User: What is the target?

Expert: It is a dinitrogenase iron-molybdenum cofactor biosynthesis domain-containing protein from Gynuella sunshinyii. The binder is a nanobody.

User: Here are the sequences, each numbered sequentially rather than by an antibody scheme.

Target: MLLITLIPFKNHEIAQQFNCADEFIFIDERGNIEAEINAASSLTGLDPLHEQRLAELIGAFSSCRVLVKEITLSCALLLEEHGATICKIDDSIRFLHQLHSSSHKQPQ

Starting nanobody: QVQLVESGGGLVQAGGSLRLSCAASGFIENFLYLYWYRQAPGKEREWVAAISGRTGSTEYADSVKGRFTISRDNAKNTVYLQMNSLKPEDTAVYYCYVGFDEGYWGQGTQVTVSA

Here is the predicted structure of the unmutated complex.
Amino acid sequence: MLLITLIPFKNHEIAQQFNCADEFIFIDERGNIEAEINAASSLTGLDPLHEQRLAELIGAFSSCRVLVKEITLSCALLLEEHGATICKIDDSIRFLHQLHSSSHKQPQ
Amino acid sequence: QVQLVESGGGLVQAGGSLRLSCAASGFIENFLYLYWYRQAPGKEREWVAAISGRTGSTEYADSVKGRFTISRDNAKNTVYLQMNSLKPEDTAVYYCYVGFDEGYWGQGTQVTVSA
């Protein structure tokens, strides 16, 4: 069973608004890239084509969690319908390294 | 499984430079980020720099900005840390790391900066 983490990025930082991200990156537990969707931001958010592509990719993985700061209710429900677990992170987190587990602090 | 091997550490006087290398057993462009961390005696391990294996974009801890440069060579599966204007406060064991929920650490390379 493969746990996949979907991370929305805007300008190389974790996106404040999921729907306004310009990149969506899927990584495995070890940080390997499994998939990506590059999206142009729209004035009103993530367009329907990119939403459908995200939902289809989420459904293809056996386990997918989605890191969000803010996300619209309609988008969250769509992703959850396709099997995603929505994981809220603190608004102050900008970069992925700020989420590293404390279990990785010791050398091997 | 990924193995990481650091090299290039040593003893250097303040104001000097060193270049660290981290050779990876896998393709580094498959990782979203590769990192340098360091641990000084009696202190917690701290993040130093990150580079995306996919895009090459970089981020630095405030304490090293402008002095350290992280880079990569995808053909050699190697990540580098160029350390300039070294200070005694930079004395630490430097570790290469890849991961997220789980990860791989190298064995570390000692950097010692004397006054």
């Amino acid at each position: 069973m493969l746990l996949i983490t979907l991370i929305p990025f805007k300008n190389h930082e974790i996106a404040q608004q999921f729907n306004c991200a310009d990149e969506f990156i899927f990584i495995d537990e070890r940080g390997n890239i499994e998939a990506e969707i590059n999206a142009a931001s729209s004035l009103t958010g993530l367009d329907p084509l990119h939403e459908q592509r995200l939902a289809e990719l989420i459904g293809a993985f056996s386990s997918c969690r989605v890191l969000v700061k803010e996300i619209t209710l309609s988008c969250a429900l769509l992703l959850e319908e396709h099997g995603a677990t929505i994981c809220k992170i603190d608004d102050s987190i900008r970069f992925l390294h700020q989420l590293h587990s404390s279990s990785h602090k010791q050398p091997q | 499984q990924v193995q990481l091997v650091e090299s290039g550490g040593g003893l250097v006087q303040a104001g000097g430079s060193l270049r660290l290398s981290c050779a990876a057993s896998g393709f580094i462009e498959n990782f979203l980020y590769l990192y340098w961390y360091r641990q000084a005696p009696g202190k917690e391990r701290e993040w130093v720099a990150a580079i995306s294996g996919r895009t090459g974009s970089t981020e630095y801890a405030d304490s090293v900005k402008g002095r350290f440069t992280i880079s990569r060579d995808n053909a050699k599966n190697t990540v580098y840390l160029q350390m300039n204007s070294l200070k005694p406060e930079d004395t630490a064991v430097y570790y290469c790391y890849v991961g997220f929920d789980e990860g791989y650490w190298g064995q570390g390379t000692q950097v010692t900066v004397s006054a």

Where is the site?

Expert: It covers target strands bearing F9, E23, I25 and I27, the loop from E29 to I33, and a helical stretch around L96 and H97. All structures and effects here are computed rather than measured, each effect coming from a comparison of modelled interfaces.

User: What does L32I do in the binder's CDR1?

Expert: It is predicted to impair binding. Leucine rests against the target's hydrophobic F9, I25, I27 and I33, with a backbone hydrogen bond to target G31. Isoleucine keeps all this and adds target L96, so the contacts don't explain the loss.

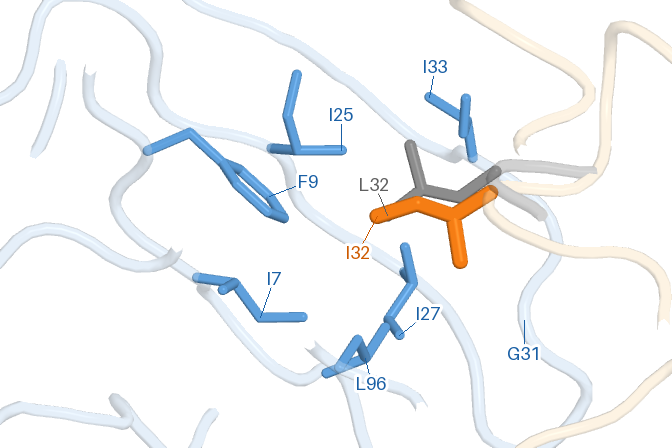
L32I beside target F9, I25, I27 and I33, with the old side chain gray, the new one orange and target residues blue. Each close-up shows one of several predicted models, with close polar atoms joined by dashes; the discussion ignores those that don't recur across predictions.

User: And Y104R, in CDR3?

Expert: The edit is predicted to be tolerated, with no gain, so tyrosine stays. Its ring lies against target R30 and it hydrogen-bonds there, whereas arginine only brings a like charge nearby. That contact seems dispensable.

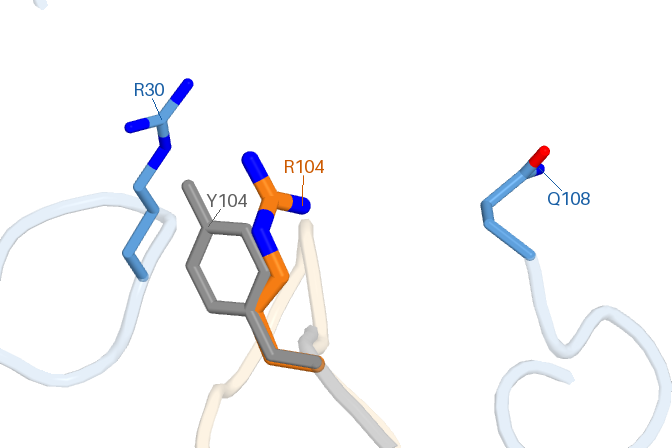
Y104R with target R30 and Q108.

User: What about L32M?

Expert: The predicted effect is negative. Methionine keeps the backbone bond and most of leucine's neighbors but loses target I27. Together with the isoleucine variant, this suggests that the patch prefers leucine's particular shape.

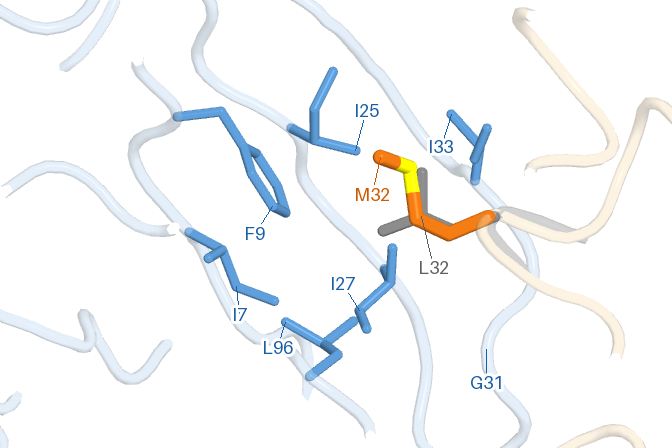
L32M among target F9, I25, I27 and I33.

User: How does F100L fare in CDR3?

Expert: It is computed to be unfavorable. Both side chains touch target T5 and I27. Leucine gains a backbone hydrogen bond to target E29, but binder D101 and E102 lose theirs, and binder W105 newly meets target P107. The smaller side chain may seat the loop differently.

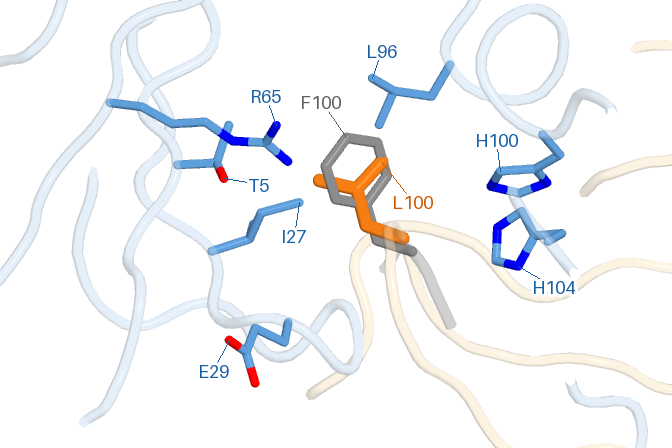
F100L near target T5, I27 and E29.

User: What happens with G103D, also in CDR3?

Expert: This edit is predicted to improve binding, and the variant becomes the best design so far. Glycine's backbone hydrogen-bonds to target R30, while aspartate has no lasting partner on the target, and binder E102 loses its salt bridge to R30. These losses cannot account for the gain; an effect on loop shape or overall charge is possible.

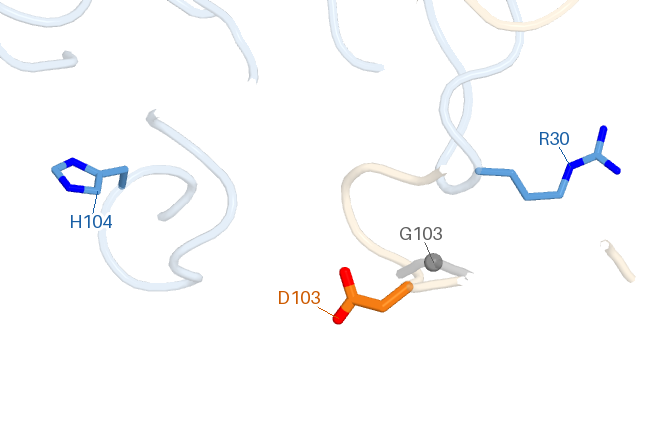
G103D with target R30 and H104.

User: With D103 in place, what does F100I do?

Expert: It is predicted to be severely damaging. In this design, phenylalanine reaches target T5, I27, L96 and K105, with backbone bonds to E29 and K105. Isoleucine retains only T5 and I27. Binder D101 also lets go of target E29, and binder F31 of target N32, although binder R54 gains target I25. Both replacements suggest that the broad aromatic ring fills this space better.

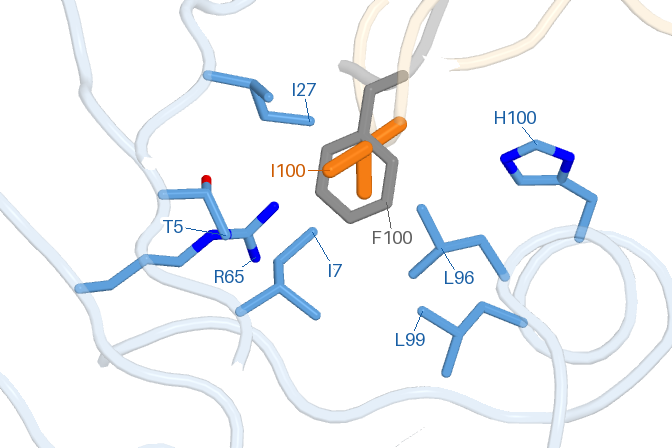
F100I near target T5, I27 and L96.

User: And R54N, in CDR2?

Expert: The predicted effect is neutral, so arginine remains. Its salt bridges to target E23 and E36 give way to a hydrogen bond with E36, contact with target I33 persists, and binder S57 now meets target H12. A neutral polar group apparently suffices here.

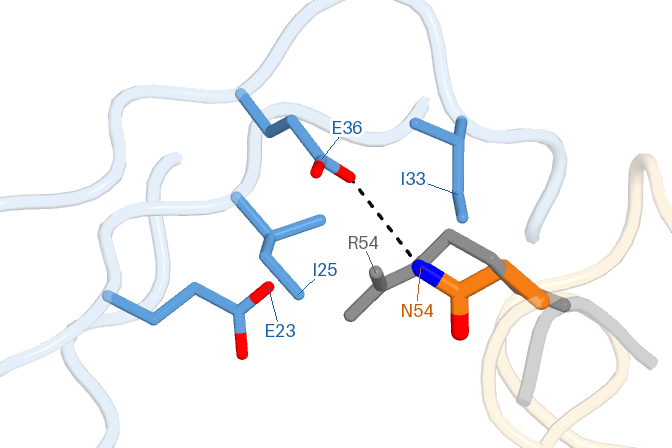
R54N with target E23, I33 and E36.

User: What does G99S do in CDR3?

Expert: It is computed to be strongly unfavorable. Glycine forms a backbone hydrogen bond with target R30, but with serine the complex cannot be modelled reliably. The loop may need glycine's flexibility or lack of bulk.

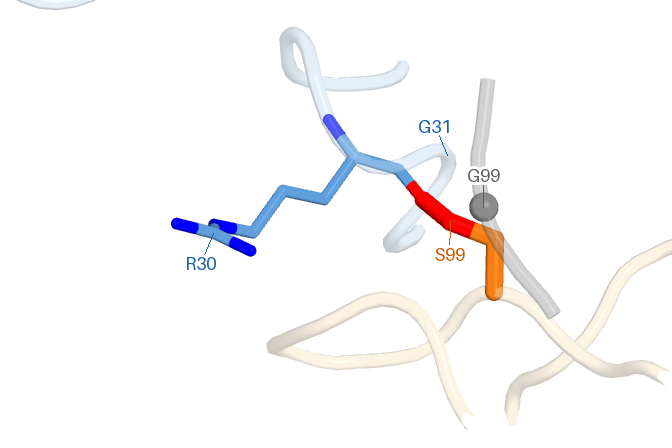
G99S beside target R30 and G31.

User: How about N30S, in CDR1?

Expert: Predicted binding is essentially unchanged, and the edit is not kept. Either residue hydrogen-bonds to target N32 and pairs its backbone with target I33, which probably explains the tolerance. Binder R54 also settles against target E36.

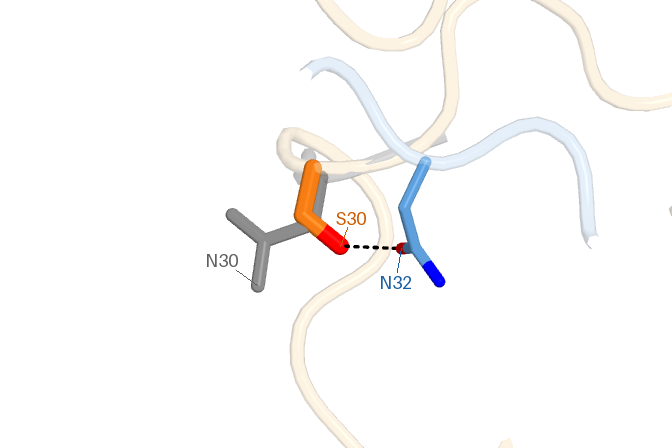
N30S next to target N32.

User: What is the effect of G99Y?

Expert: It is predicted to impair binding greatly. In place of glycine's backbone bond to target R30, there is no trustworthy arrangement to inspect. Small serine and large tyrosine both disrupt the model, suggesting that any side chain is hard to accommodate.

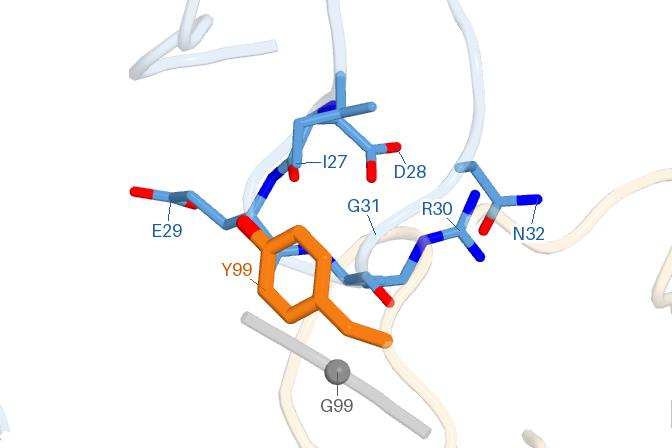
G99Y laid onto the earlier design's pose, beside target residues I27 to N32.

User: And S52R, in CDR2?

Expert: This is predicted to be advantageous, giving a new best design so far. Serine makes no consistent target contact, whereas arginine reaches target H12 and forms a salt bridge with target E23, taking over from binder R54. Its length and positive charge seem to outweigh losing binder Y33's contact with target L96 and binder F100's backbone bond to target E29.

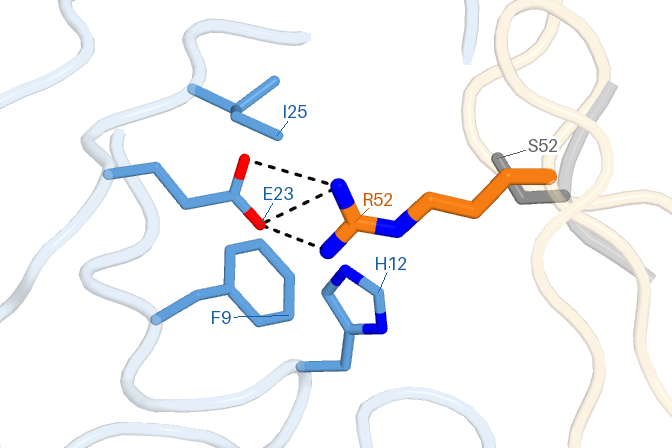
S52R with target F9, H12, E23 and I25.

User: On the design carrying R52 and D103, what does D103N do?

Expert: The predicted effect is strongly negative. Neither residue holds on to the target, and binder F100 even regains its backbone bond to target E29, so contacts offer no explanation. Aspartate is favored over both glycine and the similarly sized asparagine, hinting that its charge matters indirectly.

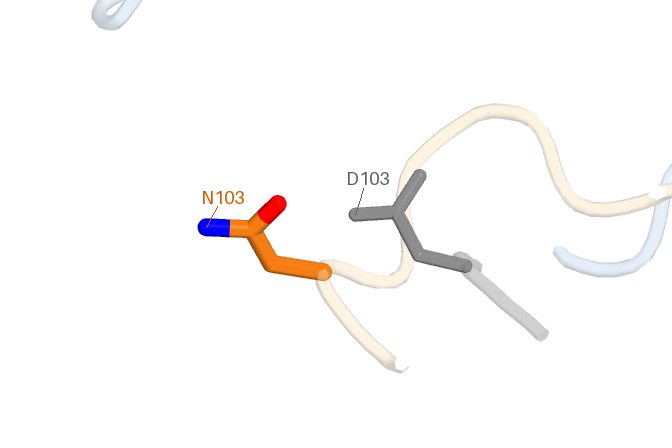
D103N, with the old binder laid onto the new pose and no target residue near enough to draw.

User: What about D101K, in CDR3?

Expert: It is predicted to be highly damaging. The contacts with target E29 survive, but aspartate's salt bridge to target R65 becomes a meeting of two positive charges. That repulsion probably outweighs the contacts that binder Y33, S57 and E102 gain with target L96, H12 and R30, respectively.

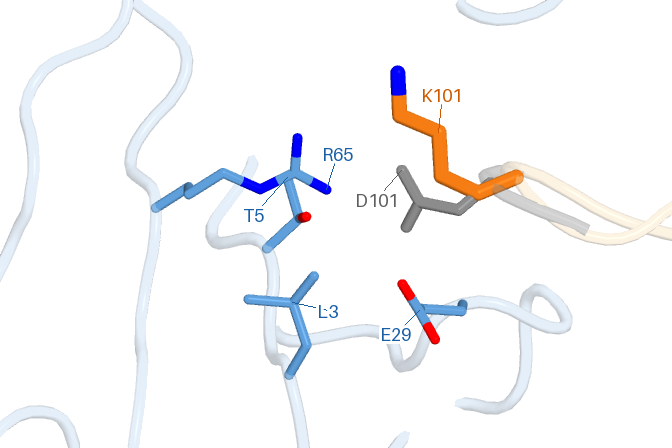
D101K near target E29 and R65.

User: How does R52H fare?

Expert: Histidine is computed to be very unfavorable. Arginine's contact with target H12 and salt bridge to target E23 both vanish, while binder Y37 gains some packing against target H100. Like serine, histidine is shorter and usually uncharged, which suggests that reach and charge matter here.

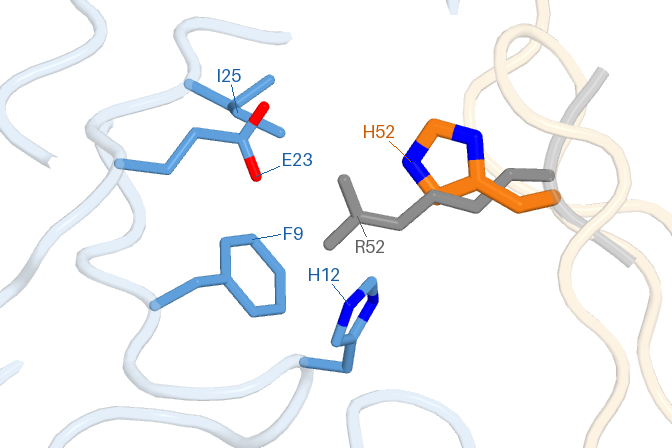
R52H with target H12 and E23.

User: And S57G, in CDR2?

Expert: It is predicted to be tolerated without benefit, so serine stays. Both residues only graze target H12, leaving little to lose by removing the side chain.

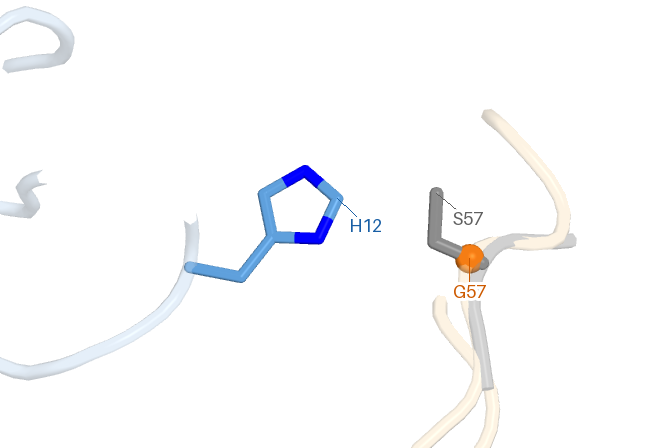
S57G beside target H12.

User: What does F31Y do in CDR1?

Expert: The computed effect is negligible, and phenylalanine is retained. Both rings lie against target N32. Tyrosine also touches target G31, but its hydroxyl adds no hydrogen bond to the target.

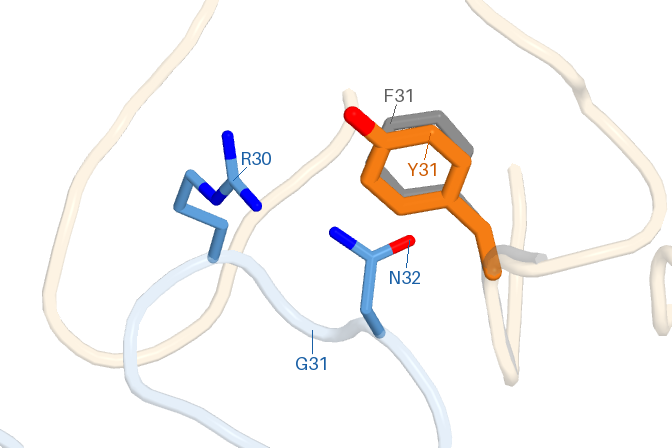
F31Y near target R30, G31 and N32.

User: Which design is best overall?

Expert: The one carrying G103D and S52R. It has a confidently modelled interface and is predicted to bind far better than the starting nanobody.

Final sequence: QVQLVESGGGLVQAGGSLRLSCAASGFIENFLYLYWYRQAPGKEREWVAAIRGRTGSTEYADSVKGRFTISRDNAKNTVYLQMNSLKPEDTAVYYCYVGFDEDYWGQGTQVTVSA

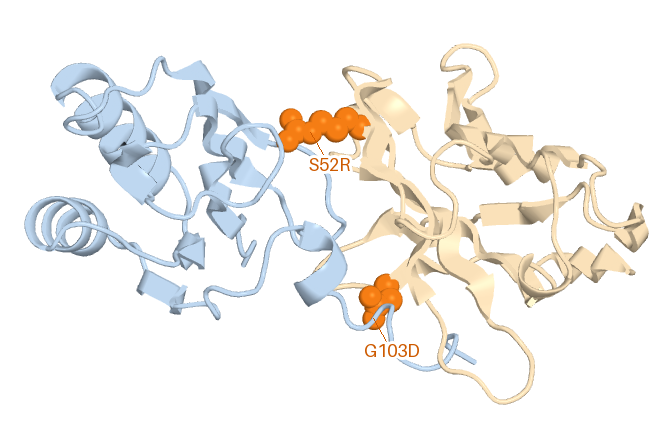
The final complex, with the target pale blue, the binder pale orange and the side chains changed from the start shown as orange spheres.

User: So what does this target want from a binder?

Expert: The predictions favor a closely fitted hydrophobic center: binder L32 against target F9, I25, I27 and I33, and the ring of binder F100 against target T5, I27, L96 and L99. Alongside it, the binder's CDR1 and CDR3 backbones hydrogen-bond with the target's E29 to I33 loop, with glycine preferred at binder position 99.

They also favor complementary charges around that center: binder R52 facing target E23, and binder D101 facing target R65. Aspartate is preferred at binder 103 despite lacking a direct partner. Binder positions 30, 31, 54, 57 and 104 each accept the one alternative tried.

The changes predicted to weaken binding, and so to avoid, are isoleucine or methionine at binder 32, an aliphatic replacement for the ring at 100, a side chain at 99, a positive charge at 101, and loss of the charge at 52 or 103.